# Shaping a minibinder against a helix-turn-helix regulator

The starting design is a 69-residue minibinder whose four helices sit against a largely helical surface. Its target is a helix-turn-helix transcriptional regulator from an Actinomycetes bacterium, possibly just one domain of it.

Target: MVQYSTTVDRAFAALADPTRRAVLERLGSGSATISELAEPFGMSLTGMKKHIRLLEEARLVTTEKVGRVRRCMLAPYAFKGISTWLQRLDRFAHVVEQTKGDR

Starting binder: MKTKKEKVEEEFIEFVKNGGVRRILEKFENAKTLSEKLDVLKEASKFMANFFKKIKEAGDEELLKKLLQ

A model of the two together, with the target as the first chain:
């Protein structure tokens, strides 16, 4: 089972990069091919593919192959996982204290 | 003298008790556009990534499991 929080760890790491944040902002306006995403940054296709892979692993982006090209789009509910996890984390302060055993 | 594990756990508990997570959540829920949500998460991501790194370096598998459940 892929833990929800493991994906959140990857999401926070992915979001720390300004290029990946800019890619997400662009995808908020609609899907794009990797070439279309790479062009404004002056980035190689290989470089953009690496960013997309990290975003996909973080479940912030999904891709699909349409003919010979790969289209990237914002994942359905991309930020719902982060929101849900933050709500759980706020409640889990009690759990951390119980793990220490003295409170 | 506190262990590395104990120091990380105390830092995390203090952050949550002082409303650090709640502030991030409120800002995120109040954000109306994708750009605003990303701005909130930009600050949060740097801070939370640092916590995850510290927890992993301290070897606190129990806390890590609880956070990643």

Binder helices 1 and 2 lie along the target's Leu86 to Glu97. Helix 3 runs past target Phe12, Leu15 and Phe79, while helix 4 reaches target Ser5, Asp9 and Trp85. The starting design is the first lead, and every change is to the binder.

All structures here, and all gains, losses and ties, are computed rather than measured.

## 1. Leu41Tyr and Leu68Val

How would binding shift if the binder took on Leu41Tyr and Leu68Val?

Result: It is predicted to weaken sharply. In the lead, Leu41 nestles among target Leu15, Phe79 and Ile82, and Leu68 meets target Ser5 and Asp9. The variant has no reliable pose. Tyrosine's ring and hydroxyl may fit that greasy pocket poorly, though valine could share the blame.

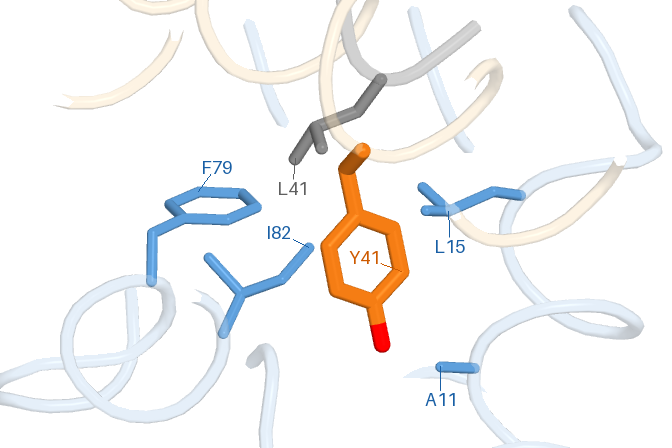
Leu41Tyr near target Leu15, Phe79 and Ile82, with the old side chain gray, the new one orange and target residues blue. Throughout, dashed lines are the polar contacts of just the one model drawn; a bond that most other predictions lack is treated as absent in the text.

## 2. Glu9Val and Lys56Met

Does the Glu9Val, Lys56Met variant bind less or more avidly than the current lead?

Result: Less avidly, the prediction says. Binder Glu9 has no lasting contact, whereas Lys56 forms a salt bridge with target Asp9 that methionine cannot make. With the new pose uncertain, the cause stays open.

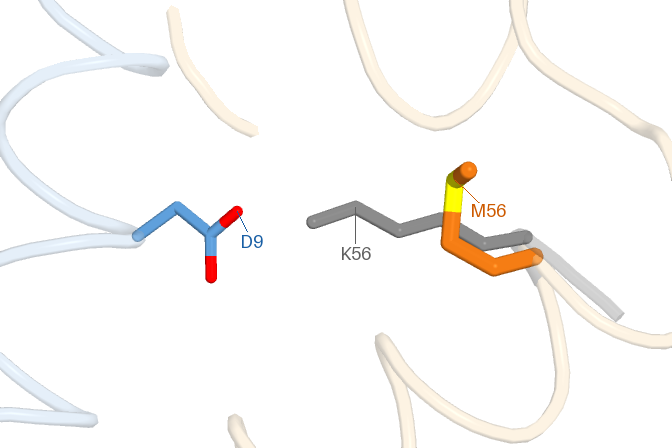
Lys56Met near target Asp9, with the variant laid onto the earlier design's pose.

## 3. Val16Ala and Lys17Arg

Do Val16Ala and Lys17Arg push affinity up or down?

Result: Neither direction, by the prediction. On helix 1, alanine only grazes target Ala93, which valine covered, while arginine adds a salt bridge to target Glu97. The effects may cancel, or both may be small.

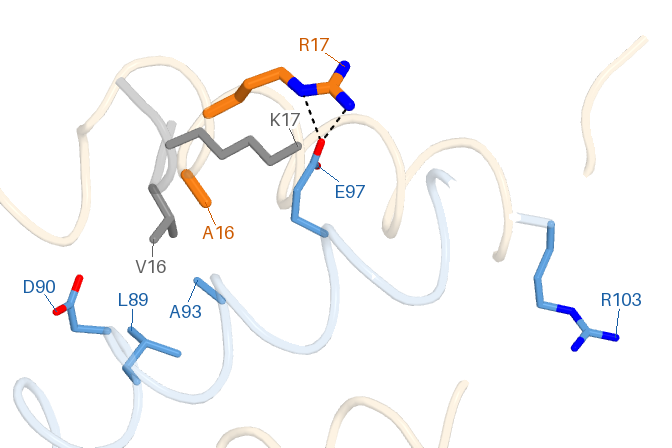
Val16Ala and Lys17Arg near target Ala93 and Glu97.

## 4. Leu25Ala and Ser45Leu

With Leu25Ala and Ser45Leu, would the complex be more or less stable?

Result: Less stable, as modelled. The lead's Leu25 rests on target Leu86 and Gln87, and Ser45 faces target Phe12 and Leu15. No dependable pose emerges, but stripping hydrophobic surface from helix 2 is one plausible cost.

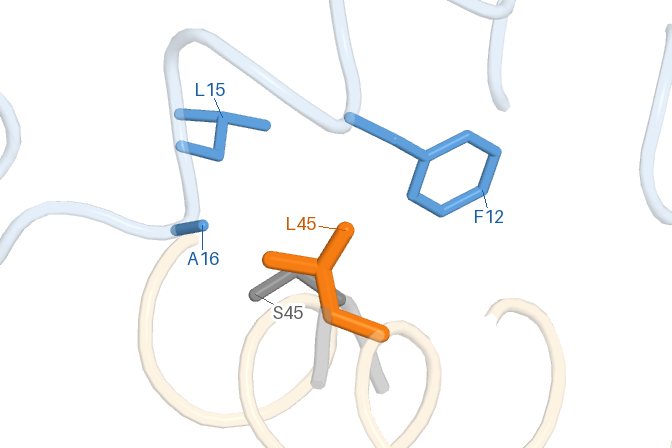
Ser45Leu near target Phe12, Leu15 and Ala16.

## 5. Ser45Arg and Lys66Arg

How would binding respond to Ser45Arg and Lys66Arg?

Result: It would probably not shift. Arg45 keeps target Phe12 and trades Leu15 for Ala16. Arg66 leans more fully on target Phe92 and adds a backbone hydrogen bond with target Arg88. Losses elsewhere, including the bridge to target Asp9, may offset this.

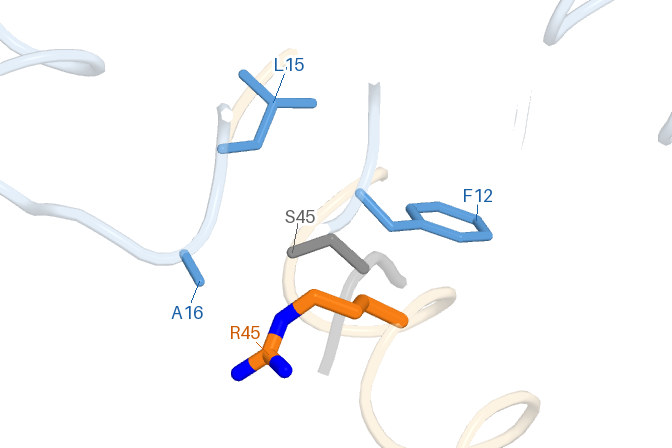
Ser45Arg near target Phe12, Leu15 and Ala16.

## 6. Leu34Ala and Ser35Tyr

Does the Leu34Ala, Ser35Tyr variant bind less or more avidly?

Result: Less avidly, in the model. At the start of helix 3, Leu34 touches target Phe79 and Ser35 hydrogen-bonds to target Glu25. A shorter hydrophobe and a bulky ring could disrupt both, though the variant cannot be placed with confidence.

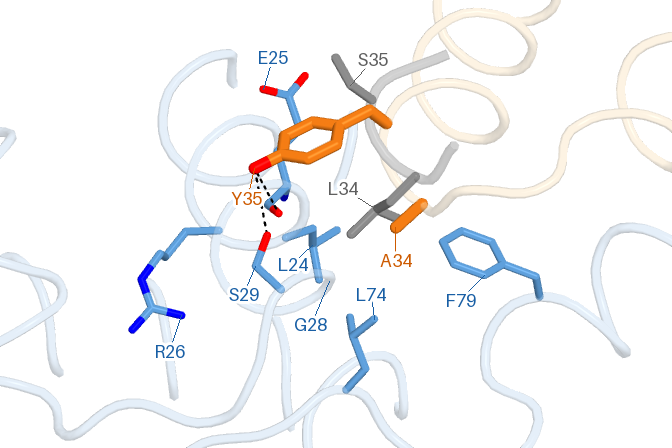
Leu34Ala and Ser35Tyr near target Glu25 and Phe79.

## 7. Leu41Val and Ala44Ser

Which way do Leu41Val and Ala44Ser move affinity?

Result: Predicted affinity holds level. Valine retains target Leu15 and Phe79 but lets go of Ile82, and residue 44 still only brushes target Phe12. The pocket seems to tolerate a smaller aliphatic side chain.

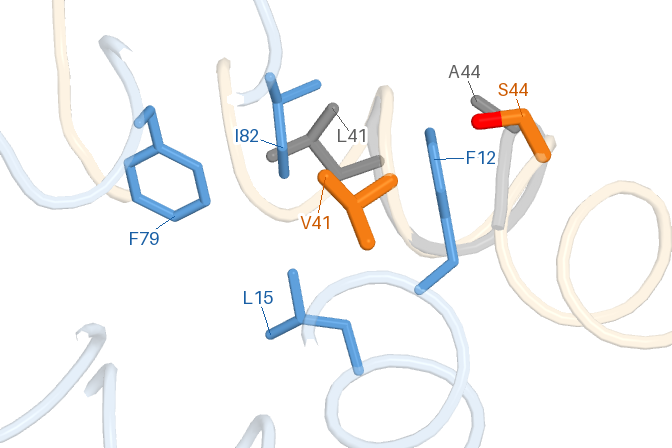
Leu41Val and Ala44Ser near target Phe12, Leu15, Phe79 and Ile82.

## 8. Glu6Gln and Val21Leu

Would Glu6Gln and Val21Leu make the complex more or less stable?

Result: About equally stable, as computed. Residue 6 stays clear of the target. Val21 spans target Leu86, Leu89 and Asp90, while leucine keeps only Leu89. The contacts don't explain why this costs so little.

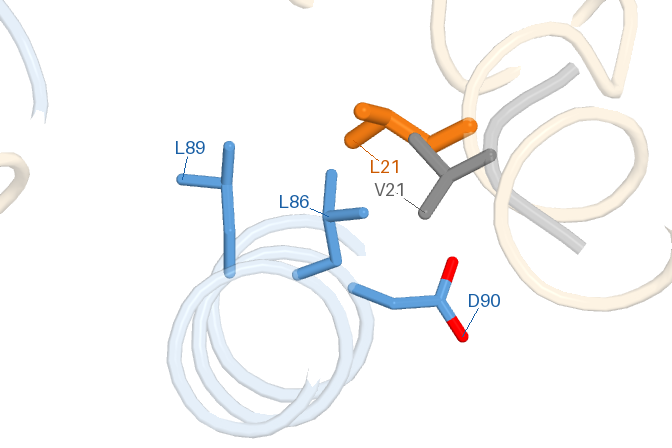
Val21Leu near target Leu86, Leu89 and Asp90.

## 9. Leu41Phe and Phe52Tyr

How would binding shift with Leu41Phe and Phe52Tyr?

Result: It would likely weaken, and the pose becomes uncertain. A ring again replaces leucine in the target's Leu15 pocket, and may be too bulky. The hydroxyl added to residue 52, which in the lead lies against target Asp9 and Trp85, could also contribute.

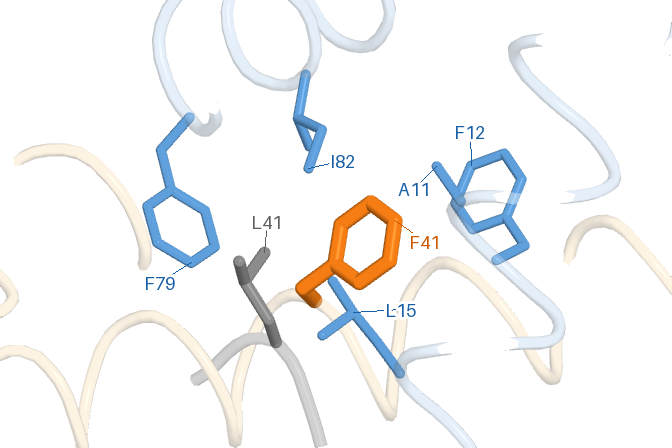
Leu41Phe near target Leu15, Phe79 and Ile82.

## 10. Glu9Arg and Lys42Gly

Does the Glu9Arg, Lys42Gly variant bind less or more avidly?

Result: More avidly, the prediction says, and it becomes the current lead. Lys42 pressed its positive charge against target Arg21, whereas glycine just skims target Leu15, Ala16 and Arg21. Binder Phe52 also gains target Phe12.

Relief of repulsion or crowding is a reasonable guess, although binder Lys46 now nears Arg21. Residue 9 makes no steady contact either way, but its charge reversal may matter too.

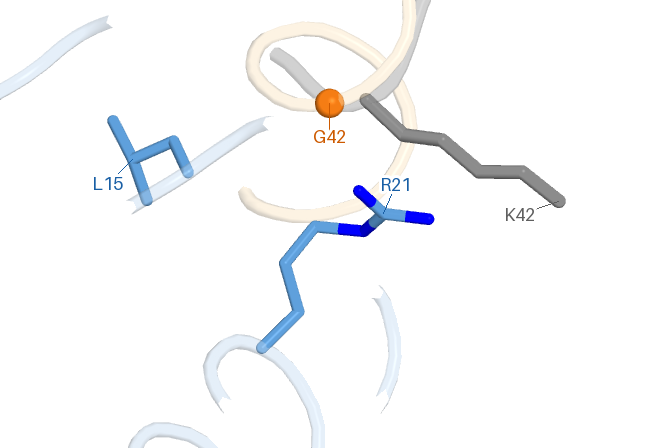
Lys42Gly near target Leu15 and Arg21.

## 11. Leu41Phe and Lys66Arg

Do Leu41Phe and Lys66Arg push affinity up or down?

Result: Down, as predicted. Phenylalanine meets the same target residues as leucine (Leu15, Phe79 and Ile82), while Arg66 loosens the contact with target Phe92. Every variant with a ring at 41 has lost ground, suggesting a poor fit despite the shared neighbors.

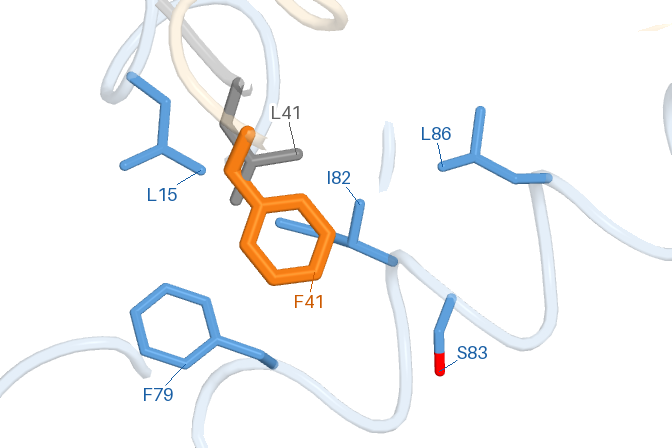
Leu41Phe near target Leu15, Phe79 and Ile82.

## 12. Ser45Ala and Ala49Leu

With Ser45Ala and Ala49Leu, would the complex be more or less stable?

Result: Far more stable, as modelled, making this the current lead. Ala45 keeps serine's contacts with target Phe12, Leu15 and Ala16, but without a hydroxyl to bury. Leu49 settles onto target Phe12 and Ala13, which alanine hardly reached.

Together they probably match this nonpolar patch better, and both helix 3 residues are now good helix formers. The gain comes despite Lys56 losing its bridge to target Asp9.

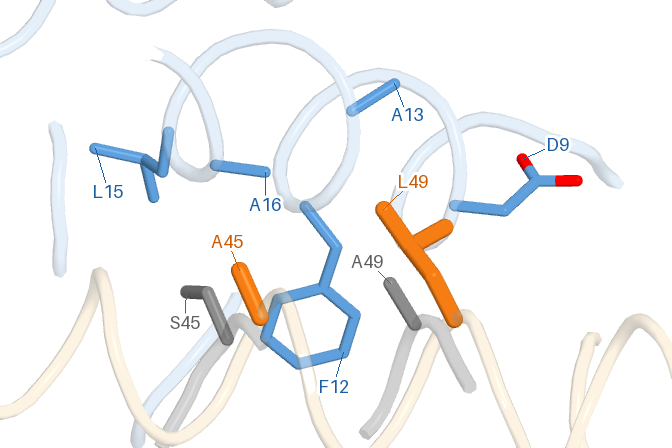
Ser45Ala and Ala49Leu near target Phe12, Ala13, Leu15 and Ala16.

## 13. Val21Ile and Ile24Leu

How would binding respond to Val21Ile and Ile24Leu?

Result: It would likely weaken. Ile21 holds target Leu86 and Asp90 but loses Leu89, and residue 24 gives up its light touch on Leu86. Helix 2 may sit less snugly as a result.

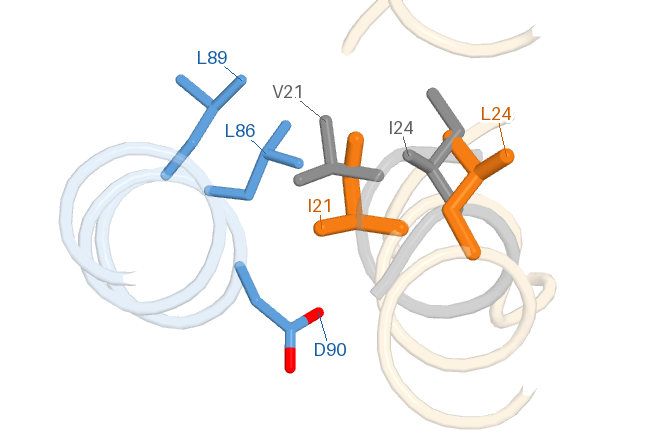
Val21Ile and Ile24Leu near target Leu86, Leu89 and Asp90.

## 14. Ile13Phe and Lys56Arg

Does the Ile13Phe, Lys56Arg variant bind less or more avidly?

Result: Equally avidly, by the prediction. Phenylalanine keeps target Val96 and adds Phe92, while arginine restores the salt bridge to target Asp9. Extra contacts evidently need not bring a gain, and the lead stays.

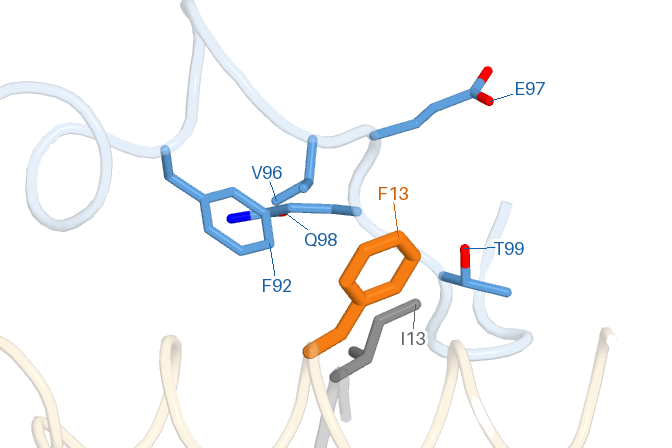
Ile13Phe near target Phe92 and Val96.

## 15. Lys56Glu and Glu61Arg

Which way do Lys56Glu and Glu61Arg move affinity?

Result: Neither way, as computed. Residue 56 has no steady partner before or after, and residue 61 loses a faint contact with target Tyr4. Binder Gln69 also drops its backbone hydrogen bond with target Arg88. These charges seem peripheral here.

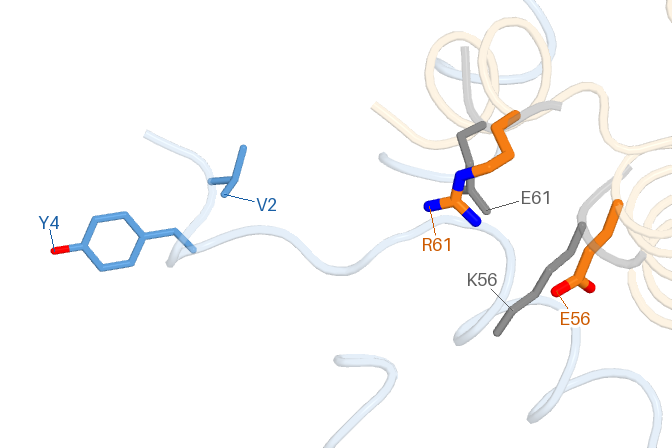
Lys56Glu and Glu61Arg, with target Val2 and Tyr4.

## 16. Arg22Tyr and Leu67Ile

Would Arg22Tyr and Leu67Ile make the complex more or less stable?

Result: Less stable, in the model. Tyrosine gives up arginine's salt bridge and scarcely reaches target Asp90. Ile67 keeps the backbone hydrogen bond with target Trp85 and gains packing against Trp85 and Leu89. The missing charge pair is the likelier cost.

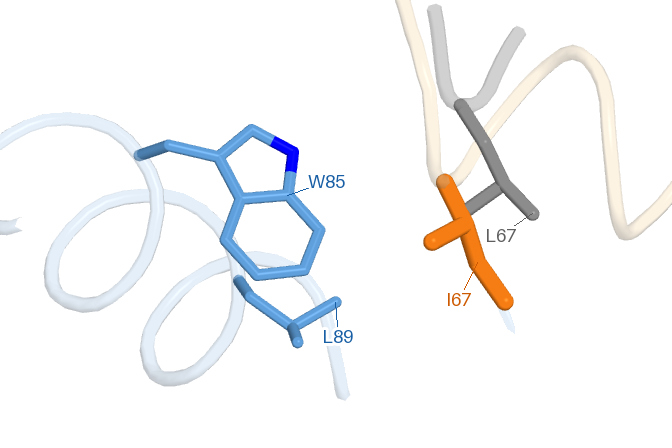
Leu67Ile near target Trp85 and Leu89.

## 17. Ala45Met and Gln69Tyr

How would binding shift with Ala45Met and Gln69Tyr?

Result: It is predicted to weaken greatly. Methionine keeps target Phe12 and Leu15 but loses Ala16, and the terminal Tyr69 loses the backbone hydrogen bond with target Arg88. That bond also vanished in variant 15 without evident cost, so suspicion falls on crowding at 45. Arginine was tolerated there earlier, but Gly42 and Leu49 may since have tightened the fit.

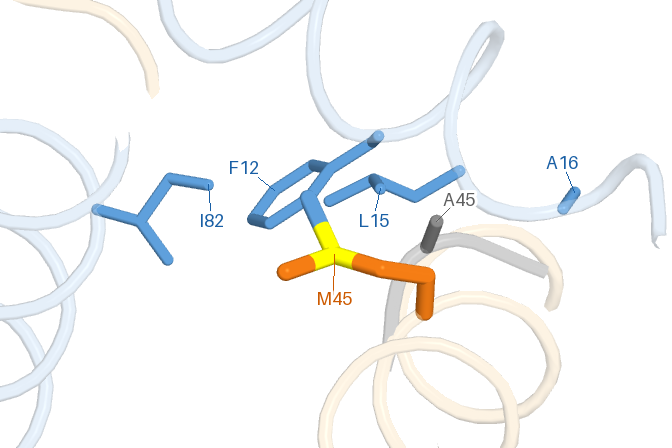
Ala45Met near target Phe12, Leu15 and Ala16.

## 18. Val21Ile and Leu49Ile

Does the Val21Ile, Leu49Ile variant bind less or more avidly?

Result: Less avidly, as predicted. This time Ile21 preserves valine's contacts, while Ile49 holds target Phe12 but loses Ala13. Branching nearer the backbone may shorten the reach at 49, though Ile21 now features in two setbacks.

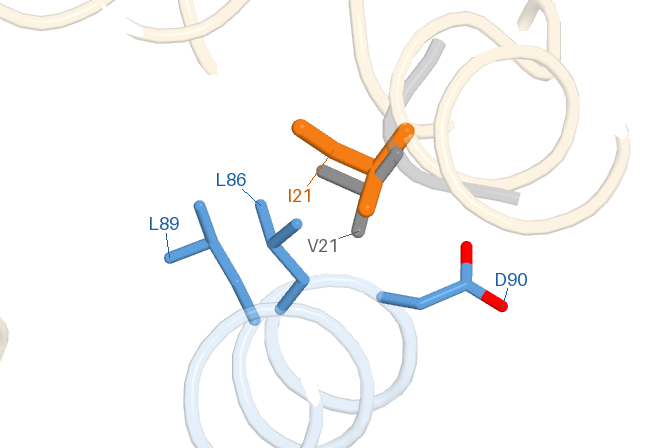
Val21Ile near target Leu86, Leu89 and Asp90.

## 19. Ala45Glu and Leu63Met

Do Ala45Glu and Leu63Met push affinity up or down?

Result: Steeply down, as modelled. Met63 touches target Phe92 just as leucine did. Glu45 loses target Leu15, and binder Leu49 comes away from target Phe12. A carboxylate wedged into this nonpolar patch probably does the damage.

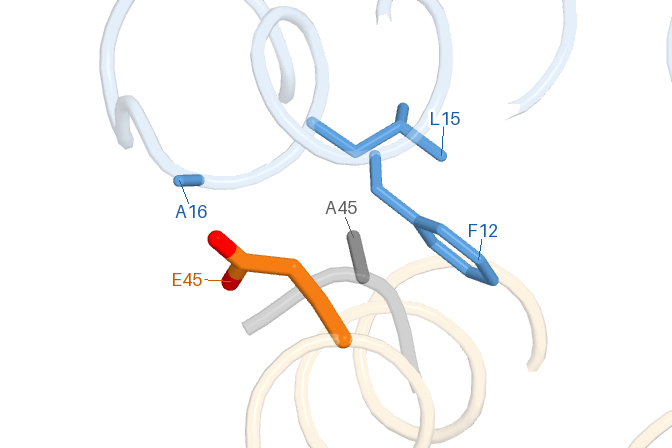
Ala45Glu near target Phe12, Leu15 and Ala16.

## What this target wants

The best design is variant 12, carrying Glu9Arg, Lys42Gly, Ser45Ala and Ala49Leu. Its modelled interface is confident, and its predicted binding is far better than the start's.

Final binder: MKTKKEKVREEFIEFVKNGGVRRILEKFENAKTLSEKLDVLGEAAKFMLNFFKKIKEAGDEELLKKLLQ

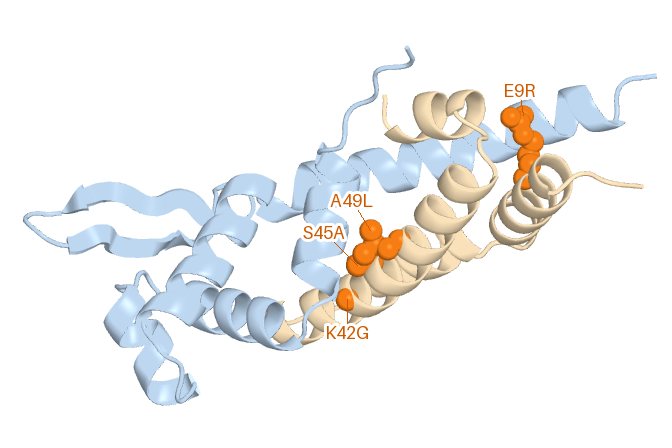
The final complex, target pale blue and binder pale orange, with side chains that differ from the start as orange spheres.

Since changes came in pairs, the lessons for single positions are inferences. The predictions favor a close, nonpolar fit along binder helix 3: small Ala45 and longer Leu49 over target Phe12, flanked by Met48 and Phe52. Position 41 suits leucine or valine, and glycine at 42 fares well beside target Arg21.

They also favor keeping binder Leu34 on target Phe79, Ser35 bonded to target Glu25, Val21 and Leu25 against target Leu86, and Arg22 paired with target Asp90. The charges at binder positions 56 and 61 seem to matter little in the final design.

The predictions argue against rings at 41, isoleucine at 21 or 49, a positive charge at 42 and, once Leu49 is in place, methionine or glutamate at 45.